Changing an antibody Fv against an anti-sigma factor antagonist

The target is an anti-sigma factor antagonist from Acanthopleuribacteraceae: MTVKCDTLDNLTVIRVAGRLDSVTCSELEDKTLRTIGAGQHNLILDLSEVPFISSAGLRVILIATKKVHGQGKLVLCGLKAQVREIIEMAGFHNIIKVYDDLEGAKAVFG

The starting Fv, numbered sequentially along each chain: VH: EVQLLESGGDLIQPGGSLRLSCAASGVFDDDYGMSWVRQAPGKGLEWVSIIWDEEIILYADSVKGRFTISRDNSKNTLYLQMHSLRAEDTAVYYCAREDPKGAFDVWGKGTTVTVSS VL: DIVMTQSPSFLSASVGDRVTITCRASQGIGRELAWYQQKPGKAPKLLIQAASSLESGVPSRFSGSGSGTEFTLTISSLQPEDFATYYCQQDFNLKRTFGQGTKVEIK

The predicted pose of the binder on its target:
């Protein structure tokens, strides 16, 4: 799994590639917490190269979403079918906005 | 250092209703998923439900539509509201906390529900 | 639902024996598997998560391995306190399911 961050102004795009599961989720957790701790509260998680997510991965996303609440927001984009199904099954899309692609997600901050 | 304690188990007739409670002895962090897991006499473990947030909830198919999970963070309490109880709902009901990797690392001692005429 | 099948259902062993318990999933679950120990009248205790990660305080004689559809819990040298029922549990699609359990009894 790889995690890449690009910050422009007050928006940070975090691109994830590979599985987000109980074995790999700590890298994303560290990156999101450091980004928020550095004062970045507007986040896009680009999951377009993520083929699978477990409850461990969802927890990382949920924690980051709660930490930016009131100061900014976290959104998701590019969900593959299996990942979208998992997120929707549990109802995560009710509190985290999901966009089809990165351009749609960026427009929300613009 | 979180300890969980279930209560509300009772003997009840089929079709009845019952509310179980699970009190946490530490801060009830809403970042953790909280779950109910049951065990019928002499049987294995069966997951019942989990809540991460008021809008992020899952149920086992066997209880969906009959049971409602909820939590009150101001009281550090998890609830299971059970309706339309059946004999097959007879079990010890455990409250359990999800850890960061998705396993259940903290368990209560259980409360016994018996559904019998 | 993902069906978890444990083998064997019962195991008779002596102190000092090497014990192996197998858990099979009805579909691939990656490494999203936990093992629990339960003694009579007690709540389950988490031993291993993520297929092979040993929980703090769990003796090193316990180990887990596997991925995909087949997983193993091994006790390298059985101790008196290890006579219990063991359960595997998956969290692949958030709807947890447990294996039926393996009771380890004294020979």
């Amino acid at each position: 799994m790889t995690v890449k961050c690009d910050t422009l102004d007050n928006l940070t795009v975090i691109r994830v590639a590979g599985r987000l599961d109980s074995v790999t989720c700590s890298e994303l957790e560290d990156k999101t917490l450091r980004t928020i701790g550095a004062g970045q509260h507007n986040l896009i998680l680009d999951l377009s190269e993520v083929p699978f997510i477990s409850s461990a991965g969802l927890r990382v996303i949920l924690i980051a979403t709660k930490k930016v609440h009131g100061q900014g927001k976290l959104v998701l984009c590019g969900l593959k079918a299996q990942v979208r199904e998992i997120i929707e099954m549990a109802g995560f899309h009710n509190i985290i906005k999901v966009y089809d692609d990165l351009e749609g997600a960026k427009a929300v901050f613009g | 250092e979180v300890q969980l304690l279930e209560s509300g188990g009772d003997l009840i007739q089929p079709g009845g209703s019952l509310r179980l409670s699970c009190a946490a002895s530490g801060v009830f962090d809403d970042d953790y998923g909280m779950s109910w897991v049951r065990q019928a006499p002499g049987k294995g473990l069966e997951w019942v439900s989990i809540i991460w947030d008021e809008e992020i909830i899952l149920y086992a198919d066997s209880v969906k539509g009959r049971f409602t999970i909820s939590r009150d963070n101001s009281k550090n309490t998890l609830y299971l509201q059970m309706h339309s109880l059946r004999a097959e709902d007879t079990a010890v009901y455990y409250c359990a906390r999800e850890d960061p990797k998705g396993a259940f690392d903290v368990w209560g001692k259980g409360t016994t529900v018996t559904v019998s005429s | 639902d993902i069906v978890m099948t444990q083998s064997p259902s019962f195991l008779s062993a002596s102190v000092g024996d090497r014990v192996t318990i197998t858990c099979r999933a009805s579909q691939g679950i990656g490494r999203e598997l936990a093992w629990y120990q339960q003694k009579p009248g007690k709540a389950p205790k988490l031993l291993i998560q993520a297929a092979s990660s040993l929980e703090s305080g769990v003796p090193s004689r316990f180990s887990g391995s596997g991925s995909g559809t087949e997983f193993t819990l091994t006790i390298s040298s059985l101790q008196p306190e290890d006579f219990a029922t063991y359960y595997c549990q998956q969290d692949f699609n958030l709807k947890r399911t447990f294996g039926q359990g393996t009771k380890v009894e004294i020979k």

All structures and binding effects here are computed rather than measured, and may be mistaken.

Mutant 1. Heavy D31N/light D91E changes an aspartate that hydrogen-bonds through its backbone to target R59 and rests on I63, and another that hydrogen-bonds to target S55. With these changes, predicted binding would probably be compromised. Heavy N31 keeps the old contacts, while light E91 adds packing and a bond to the backbone of target S55. These contacts do not explain the loss. The starting design remains the incumbent, the best so far.

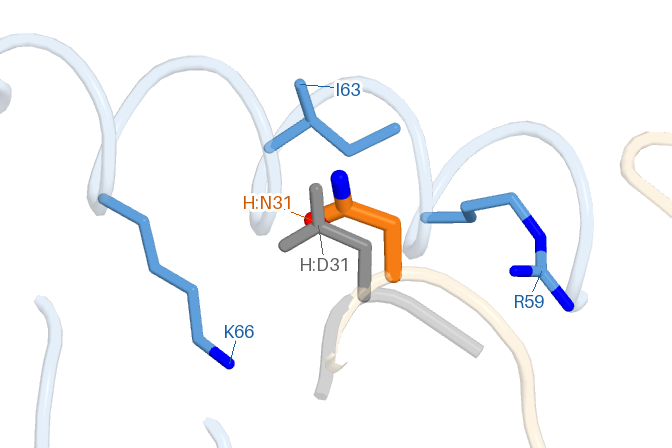
Heavy D31N is shown with the old side chain gray, the new one orange, and target R59, I63 and K66 blue. These views use one predicted model apiece and draw its polar contacts as dashes; the text follows the consensus of the predictions, so the two can differ.

Mutant 2. Heavy D31T changes only the aspartate beside target R59 and I63. Taken alone, this mutant is predicted to bind about as tightly as the incumbent, which stays. Threonine keeps those contacts and adds a hydrogen bond to target R59, while heavy D53 gains a salt bridge with target K66. The charge at heavy 31 therefore seems dispensable.

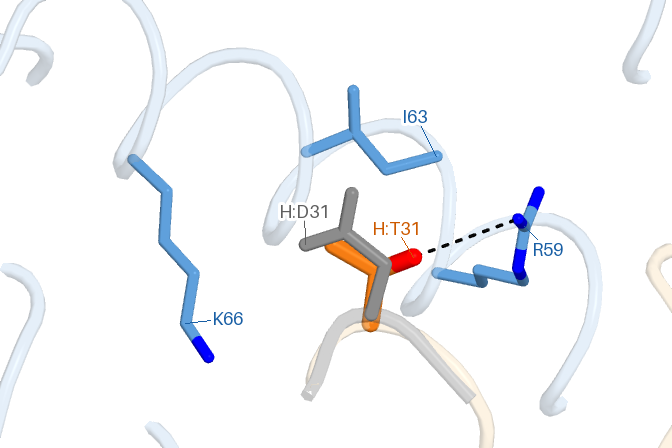
Heavy D31T is shown with target R59, I63 and K66.

Mutant 3. Light E32R reverses the charge of a CDR-L1 glutamate that hydrogen-bonds to target S22, lies against F52 and S54, and sits near D21. Carrying it, the binder forms a far weaker predicted interaction than the incumbent, and the change is dropped. No reliable bound structure emerges. Although arginine might seem to suit acidic target D21, the glutamate's fit and hydrogen bonds probably matter more.

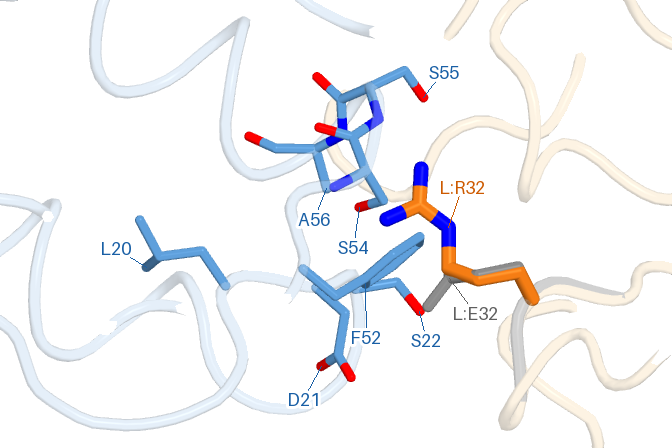
Light E32R is laid onto the incumbent's pose, with target D21, S22, F52 and S54 among the residues drawn.

Mutant 4. Heavy I56T/light F92W changes a CDR-H2 isoleucine lying on target A90, F92 and I95, and a CDR-L3 phenylalanine against target F52. Predicted affinity is severely compromised, so neither is kept. Threonine loses target I95, while tryptophan retains target F52 and reaches R19. A smaller, polar residue may suit the hydrophobic patch poorly, though the bulky tryptophan could also contribute.

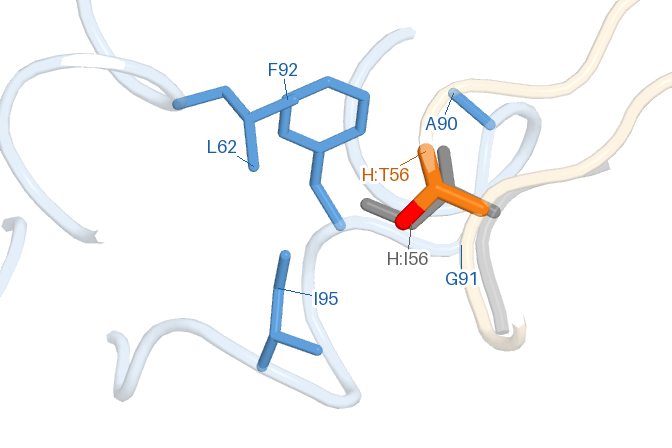
Heavy I56T is shown with target L62, A90, G91, F92 and I95.

Mutant 5. Heavy W52I/light K95M replaces a CDR-H2 tryptophan touching target F92 and a CDR-L3 lysine touching target M89. In this mutant, the modelled interaction is greatly weakened, and the incumbent stands. Isoleucine only grazes target R59 and L62, and methionine hardly reaches target M89. Lost packing at either site plausibly outweighs the salt bridges gained elsewhere.

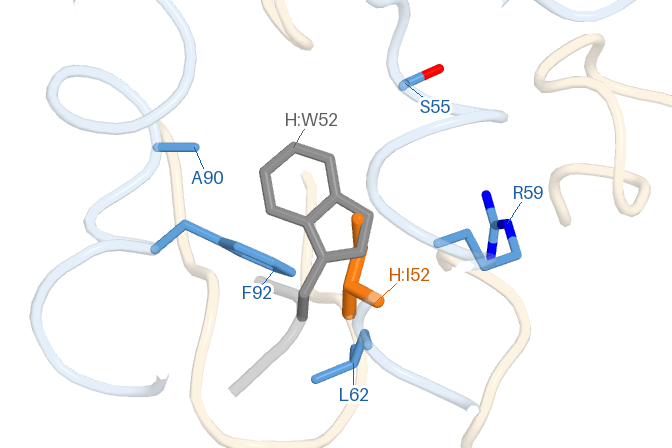
Heavy W52I is shown with target S55, R59, L62, A90 and F92.

Mutant 6. Heavy D30Y/light E32Y replaces a CDR-H1 aspartate salt-bridged to target K66 and the glutamate bonded to target S22. Set against the incumbent, predicted affinity comes out far behind, and both changes are discarded. The binder cannot be placed with confidence. Losing light E32 may be enough, as mutant 3 suggests, but the heavy change is not tested separately.

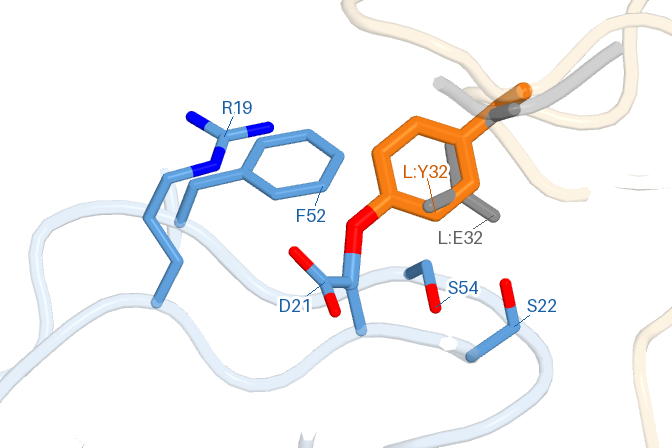
Light E32Y is shown with target R19, D21, S22, F52 and S54.

Mutant 7. Heavy L58W enlarges a CDR-H2 leucine resting on target M89 and A90. If it were adopted, binding would be expected to suffer, so the incumbent stays. Tryptophan makes only glancing contact with those residues, and heavy D30 loses its backbone bond to target K66. The ring is probably too bulky to settle where leucine sits.

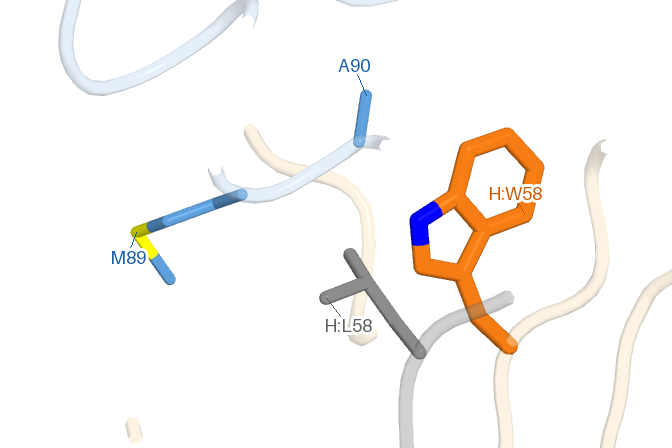
Heavy L58W is shown with target M89 and A90.

Mutant 8. Heavy L58Q/light N93R changes that same leucine and a CDR-L3 asparagine that just brushes target M89. Carrying both, the binder forms a stronger predicted interaction and becomes the incumbent. Glutamine hydrogen-bonds to the backbone of target M89, and arginine lies against that residue. Heavy W52 gains packing with target S55, L58 and R59, while some other heavy-chain contacts lapse. An amide suits an exposed backbone group, but either change could drive the gain.

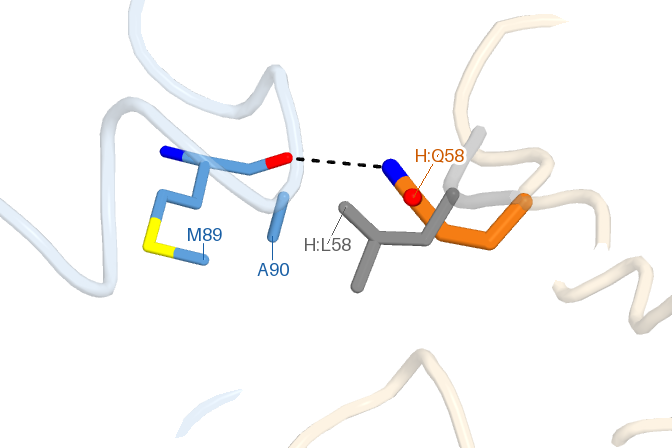
Heavy L58Q is shown with target M89 and A90.

Mutant 9. Light E32N shortens and neutralizes the glutamate, which now hydrogen-bonds to target S22 and S54. Taken alone, this mutant is predicted to bind far less tightly than the incumbent, and it is set aside. Its position on the target is uncertain. Removing the like charge near target D21 apparently cannot make up for losing glutamate's reach and hydrogen-bonding carboxylate.

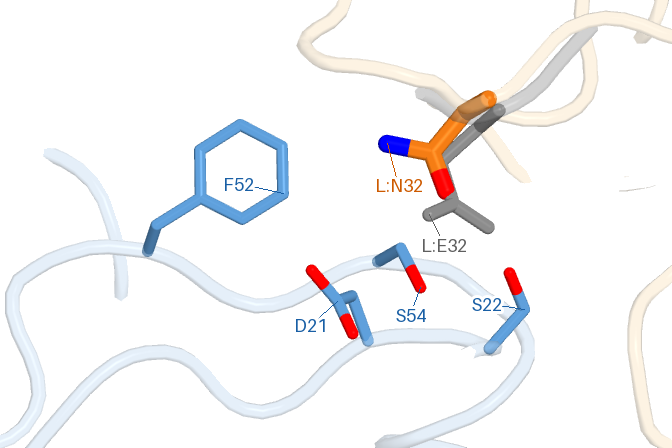
Light E32N is laid onto the incumbent's pose beside target D21, S22, F52 and S54.

Mutant 10. Light I29P/F92L changes a CDR-L1 isoleucine that skims target F52, and the phenylalanine now touching target F52, S54 and I86 and bonding backbone to backbone with S55. Predicted affinity is essentially unaltered, and the incumbent stays. Proline grazes target R19 and F52, while leucine keeps only target F52. New polar contacts, including a salt bridge from light R93 to target E85, may offset the lost packing.

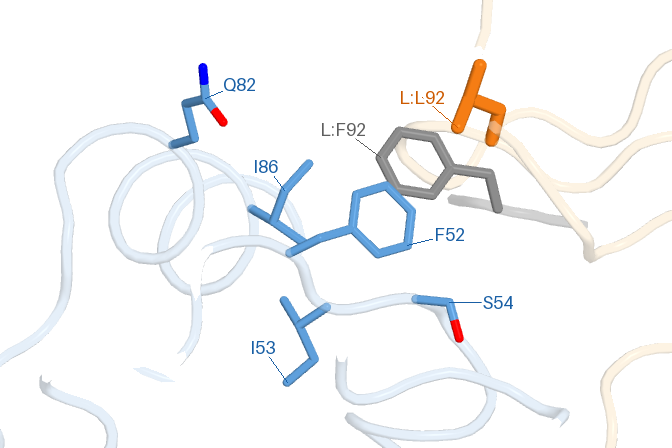
Light F92L is shown with target F52, I53, S54, Q82 and I86.

Mutant 11. Light F92I/R96S changes that phenylalanine and a CDR-L3 arginine hydrogen-bonded to target S55. Here the modelled interaction is weakened, and neither change is kept. Isoleucine retains target F52 and the backbone bond but loses target S54 and I86, and serine makes no lasting contact. Since mutant 10 tolerates similar lost packing, the missing arginine is the likelier cause, though it is not isolated.

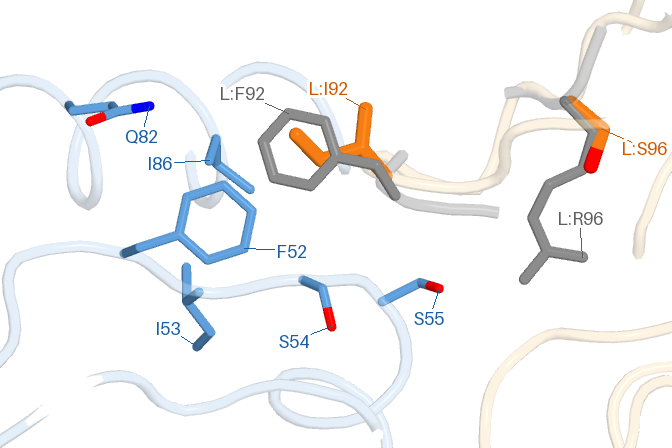
Light F92I/R96S is shown with target F52, I53, S54, S55, Q82 and I86.

Mutant 12. Heavy P100K/light F92M replaces a CDR-H3 proline, now scarcely touching target A56 and R59, and the phenylalanine on target F52, S54 and I86. With these changes, predicted binding would probably be improved, and this mutant becomes the incumbent. Lysine forms a salt bridge with target E29, methionine preserves the phenylalanine's contacts, and light L94 gains target A90. The new charge pair, methionine's flexible fit, or both may be responsible.

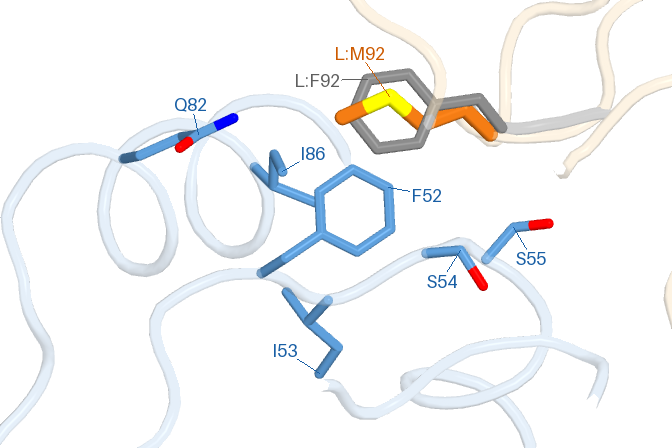
Light F92M is shown with target F52, I53, S54, S55, Q82 and I86.

Mutant 13. Light R93Y replaces the arginine now lying against target I86 and M89. Taken alone, this mutant may well bind as tightly as the incumbent, by prediction, and arginine is retained. Tyrosine touches only target M89. This suggests that a large side chain reaching that methionine serves here, with or without a positive charge.

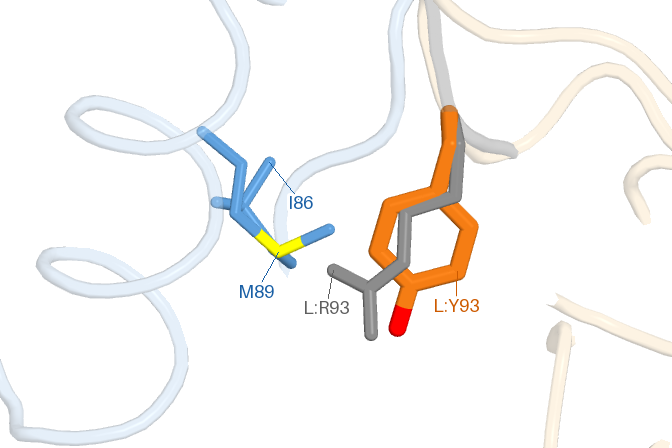
Light R93Y is shown with target I86 and M89.

Mutant 14. Heavy I56L/light R31D changes the isoleucine on target L62, F92 and I95, and a CDR-L1 arginine that salt-bridges target D21, touches V23 and lies near R19. Carrying both, the binder forms a far weaker predicted interaction, so the incumbent stands. No dependable pose is available to inspect. Aspartate could repel target D21, and leucine's different branching could also fit poorly.

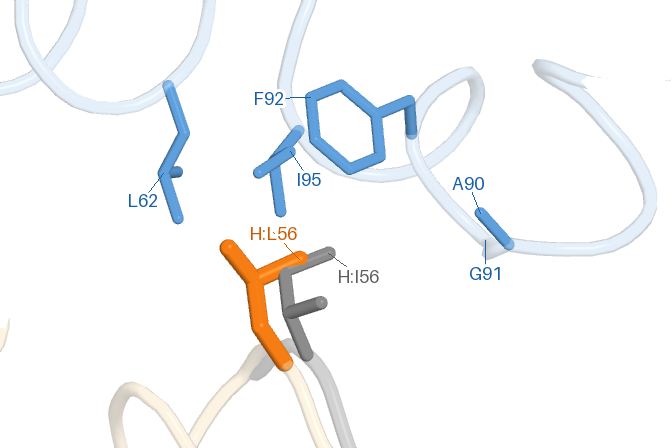
Heavy I56L is laid onto the incumbent's pose beside target L62, A90, G91, F92 and I95.

Mutant 15. Heavy I56S/light L94N puts polar residues in place of that isoleucine and a CDR-L3 leucine touching target A90. Predicted affinity is severely compromised, and both are rejected. Serine merely skims target L62, F92 and I95, and asparagine does likewise at target S55, L58 and A90. Heavy W52 also loses packing. Stripping hydrophobic cover from this surface is the likely cost.

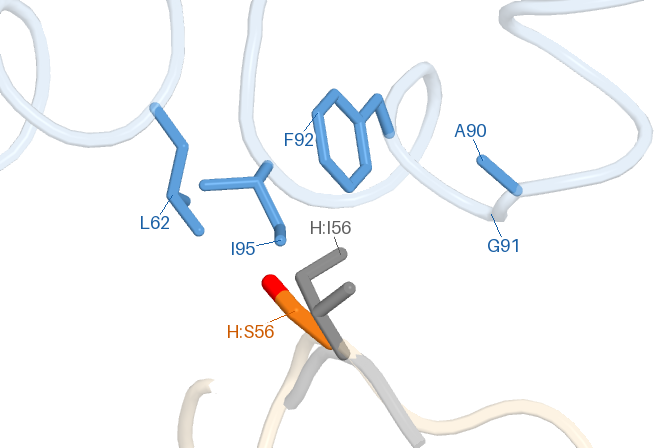
Heavy I56S is shown with target L62, A90, G91, F92 and I95.

Mutant 16. Heavy W52M/light R31W changes the tryptophan spanning target S55, L58, R59, L62 and F92, and the arginine paired with target D21. The modelled interaction is roughly preserved, and the incumbent stays. Methionine keeps only target R59, and heavy K100 loses its salt bridge. Light W31 lies across target R19, D21 and V23 and hydrogen-bonds to D21, so gains there may balance the losses.

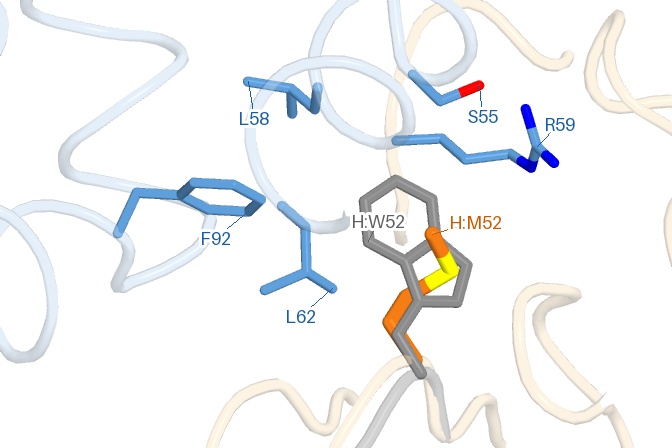
Heavy W52M is shown with target S55, L58, R59, L62 and F92.

Mutant 17. Heavy W52E/light M92F makes that tryptophan acidic and restores phenylalanine where methionine touches target F52, S54 and I86. Predicted affinity comes out behind that of the incumbent, which is retained. Phenylalanine reproduces methionine's contacts, whereas glutamate hardly reaches target R59, L62 and K66. Lost tryptophan packing is a plausible cause, although the reversion may contribute.

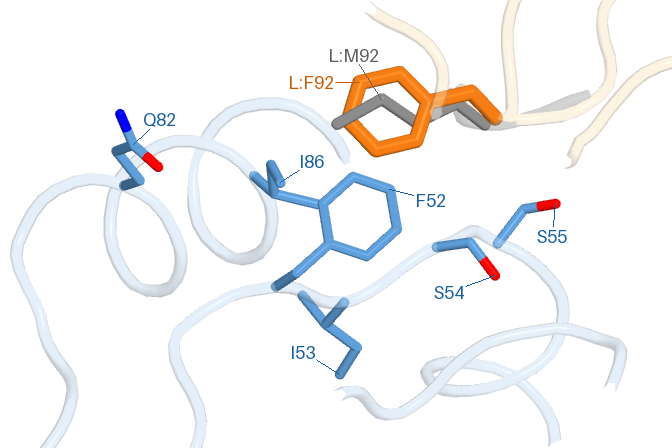
Light M92F is shown with target F52, I53, S54, S55, Q82 and I86.

Mutant 18. Light D91T changes a CDR-L3 aspartate whose backbone now hydrogen-bonds to target S55. With this change, predicted binding would probably be improved, and the mutant becomes the incumbent. Threonine makes the same bond, so the contacts do not explain the gain. One possibility is that a neutral side chain costs less to bury.

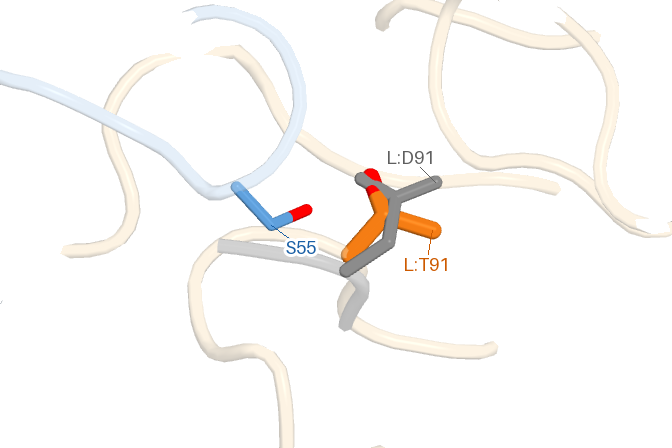
Light D91T is shown with target S55.

The best design overall carries heavy L58Q/P100K and light D91T/F92M/N93R. It has a confidently modelled interface and is predicted to bind far better than the start.

Its sequence: VH: EVQLLESGGDLIQPGGSLRLSCAASGVFDDDYGMSWVRQAPGKGLEWVSIIWDEEIIQYADSVKGRFTISRDNSKNTLYLQMHSLRAEDTAVYYCAREDKKGAFDVWGKGTTVTVSS VL: DIVMTQSPSFLSASVGDRVTITCRASQGIGRELAWYQQKPGKAPKLLIQAASSLESGVPSRFSGSGSGTEFTLTISSLQPEDFATYYCQQTMRLKRTFGQGTKVEIK

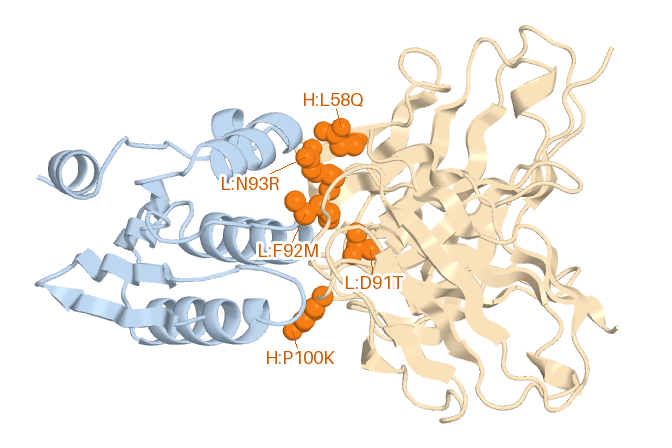
The whole final complex shows the target in pale blue, the binder in pale orange, and the side chains that differ from the start as orange spheres.

The predictions favor, most clearly, a glutamate at light 32 to hydrogen-bond with target S22 and S54, despite nearby target D21. They also favor hydrophobic cover over target L58, L62, A90, F92 and I95, supplied by heavy W52, heavy I56 and light L94, although that evidence comes from paired changes. Around target F52 and S55, they favor threonine at light 91, a hydrophobic residue such as methionine at light 92, and probably arginine at light 96.

Glutamine at heavy 58 together with a large residue at light 93 suits target M89, and lysine at heavy 100, favored alongside light M92, reaches target E29. Light 31 appears to accept arginine or, in one pairing, tryptophan against target D21 and V23.

The predictions argue against replacing light E32 or placing tryptophan at heavy 58. Less certainly, they disfavor small polar residues at heavy 56, isoleucine or glutamate at heavy 52, and an acid at light 31.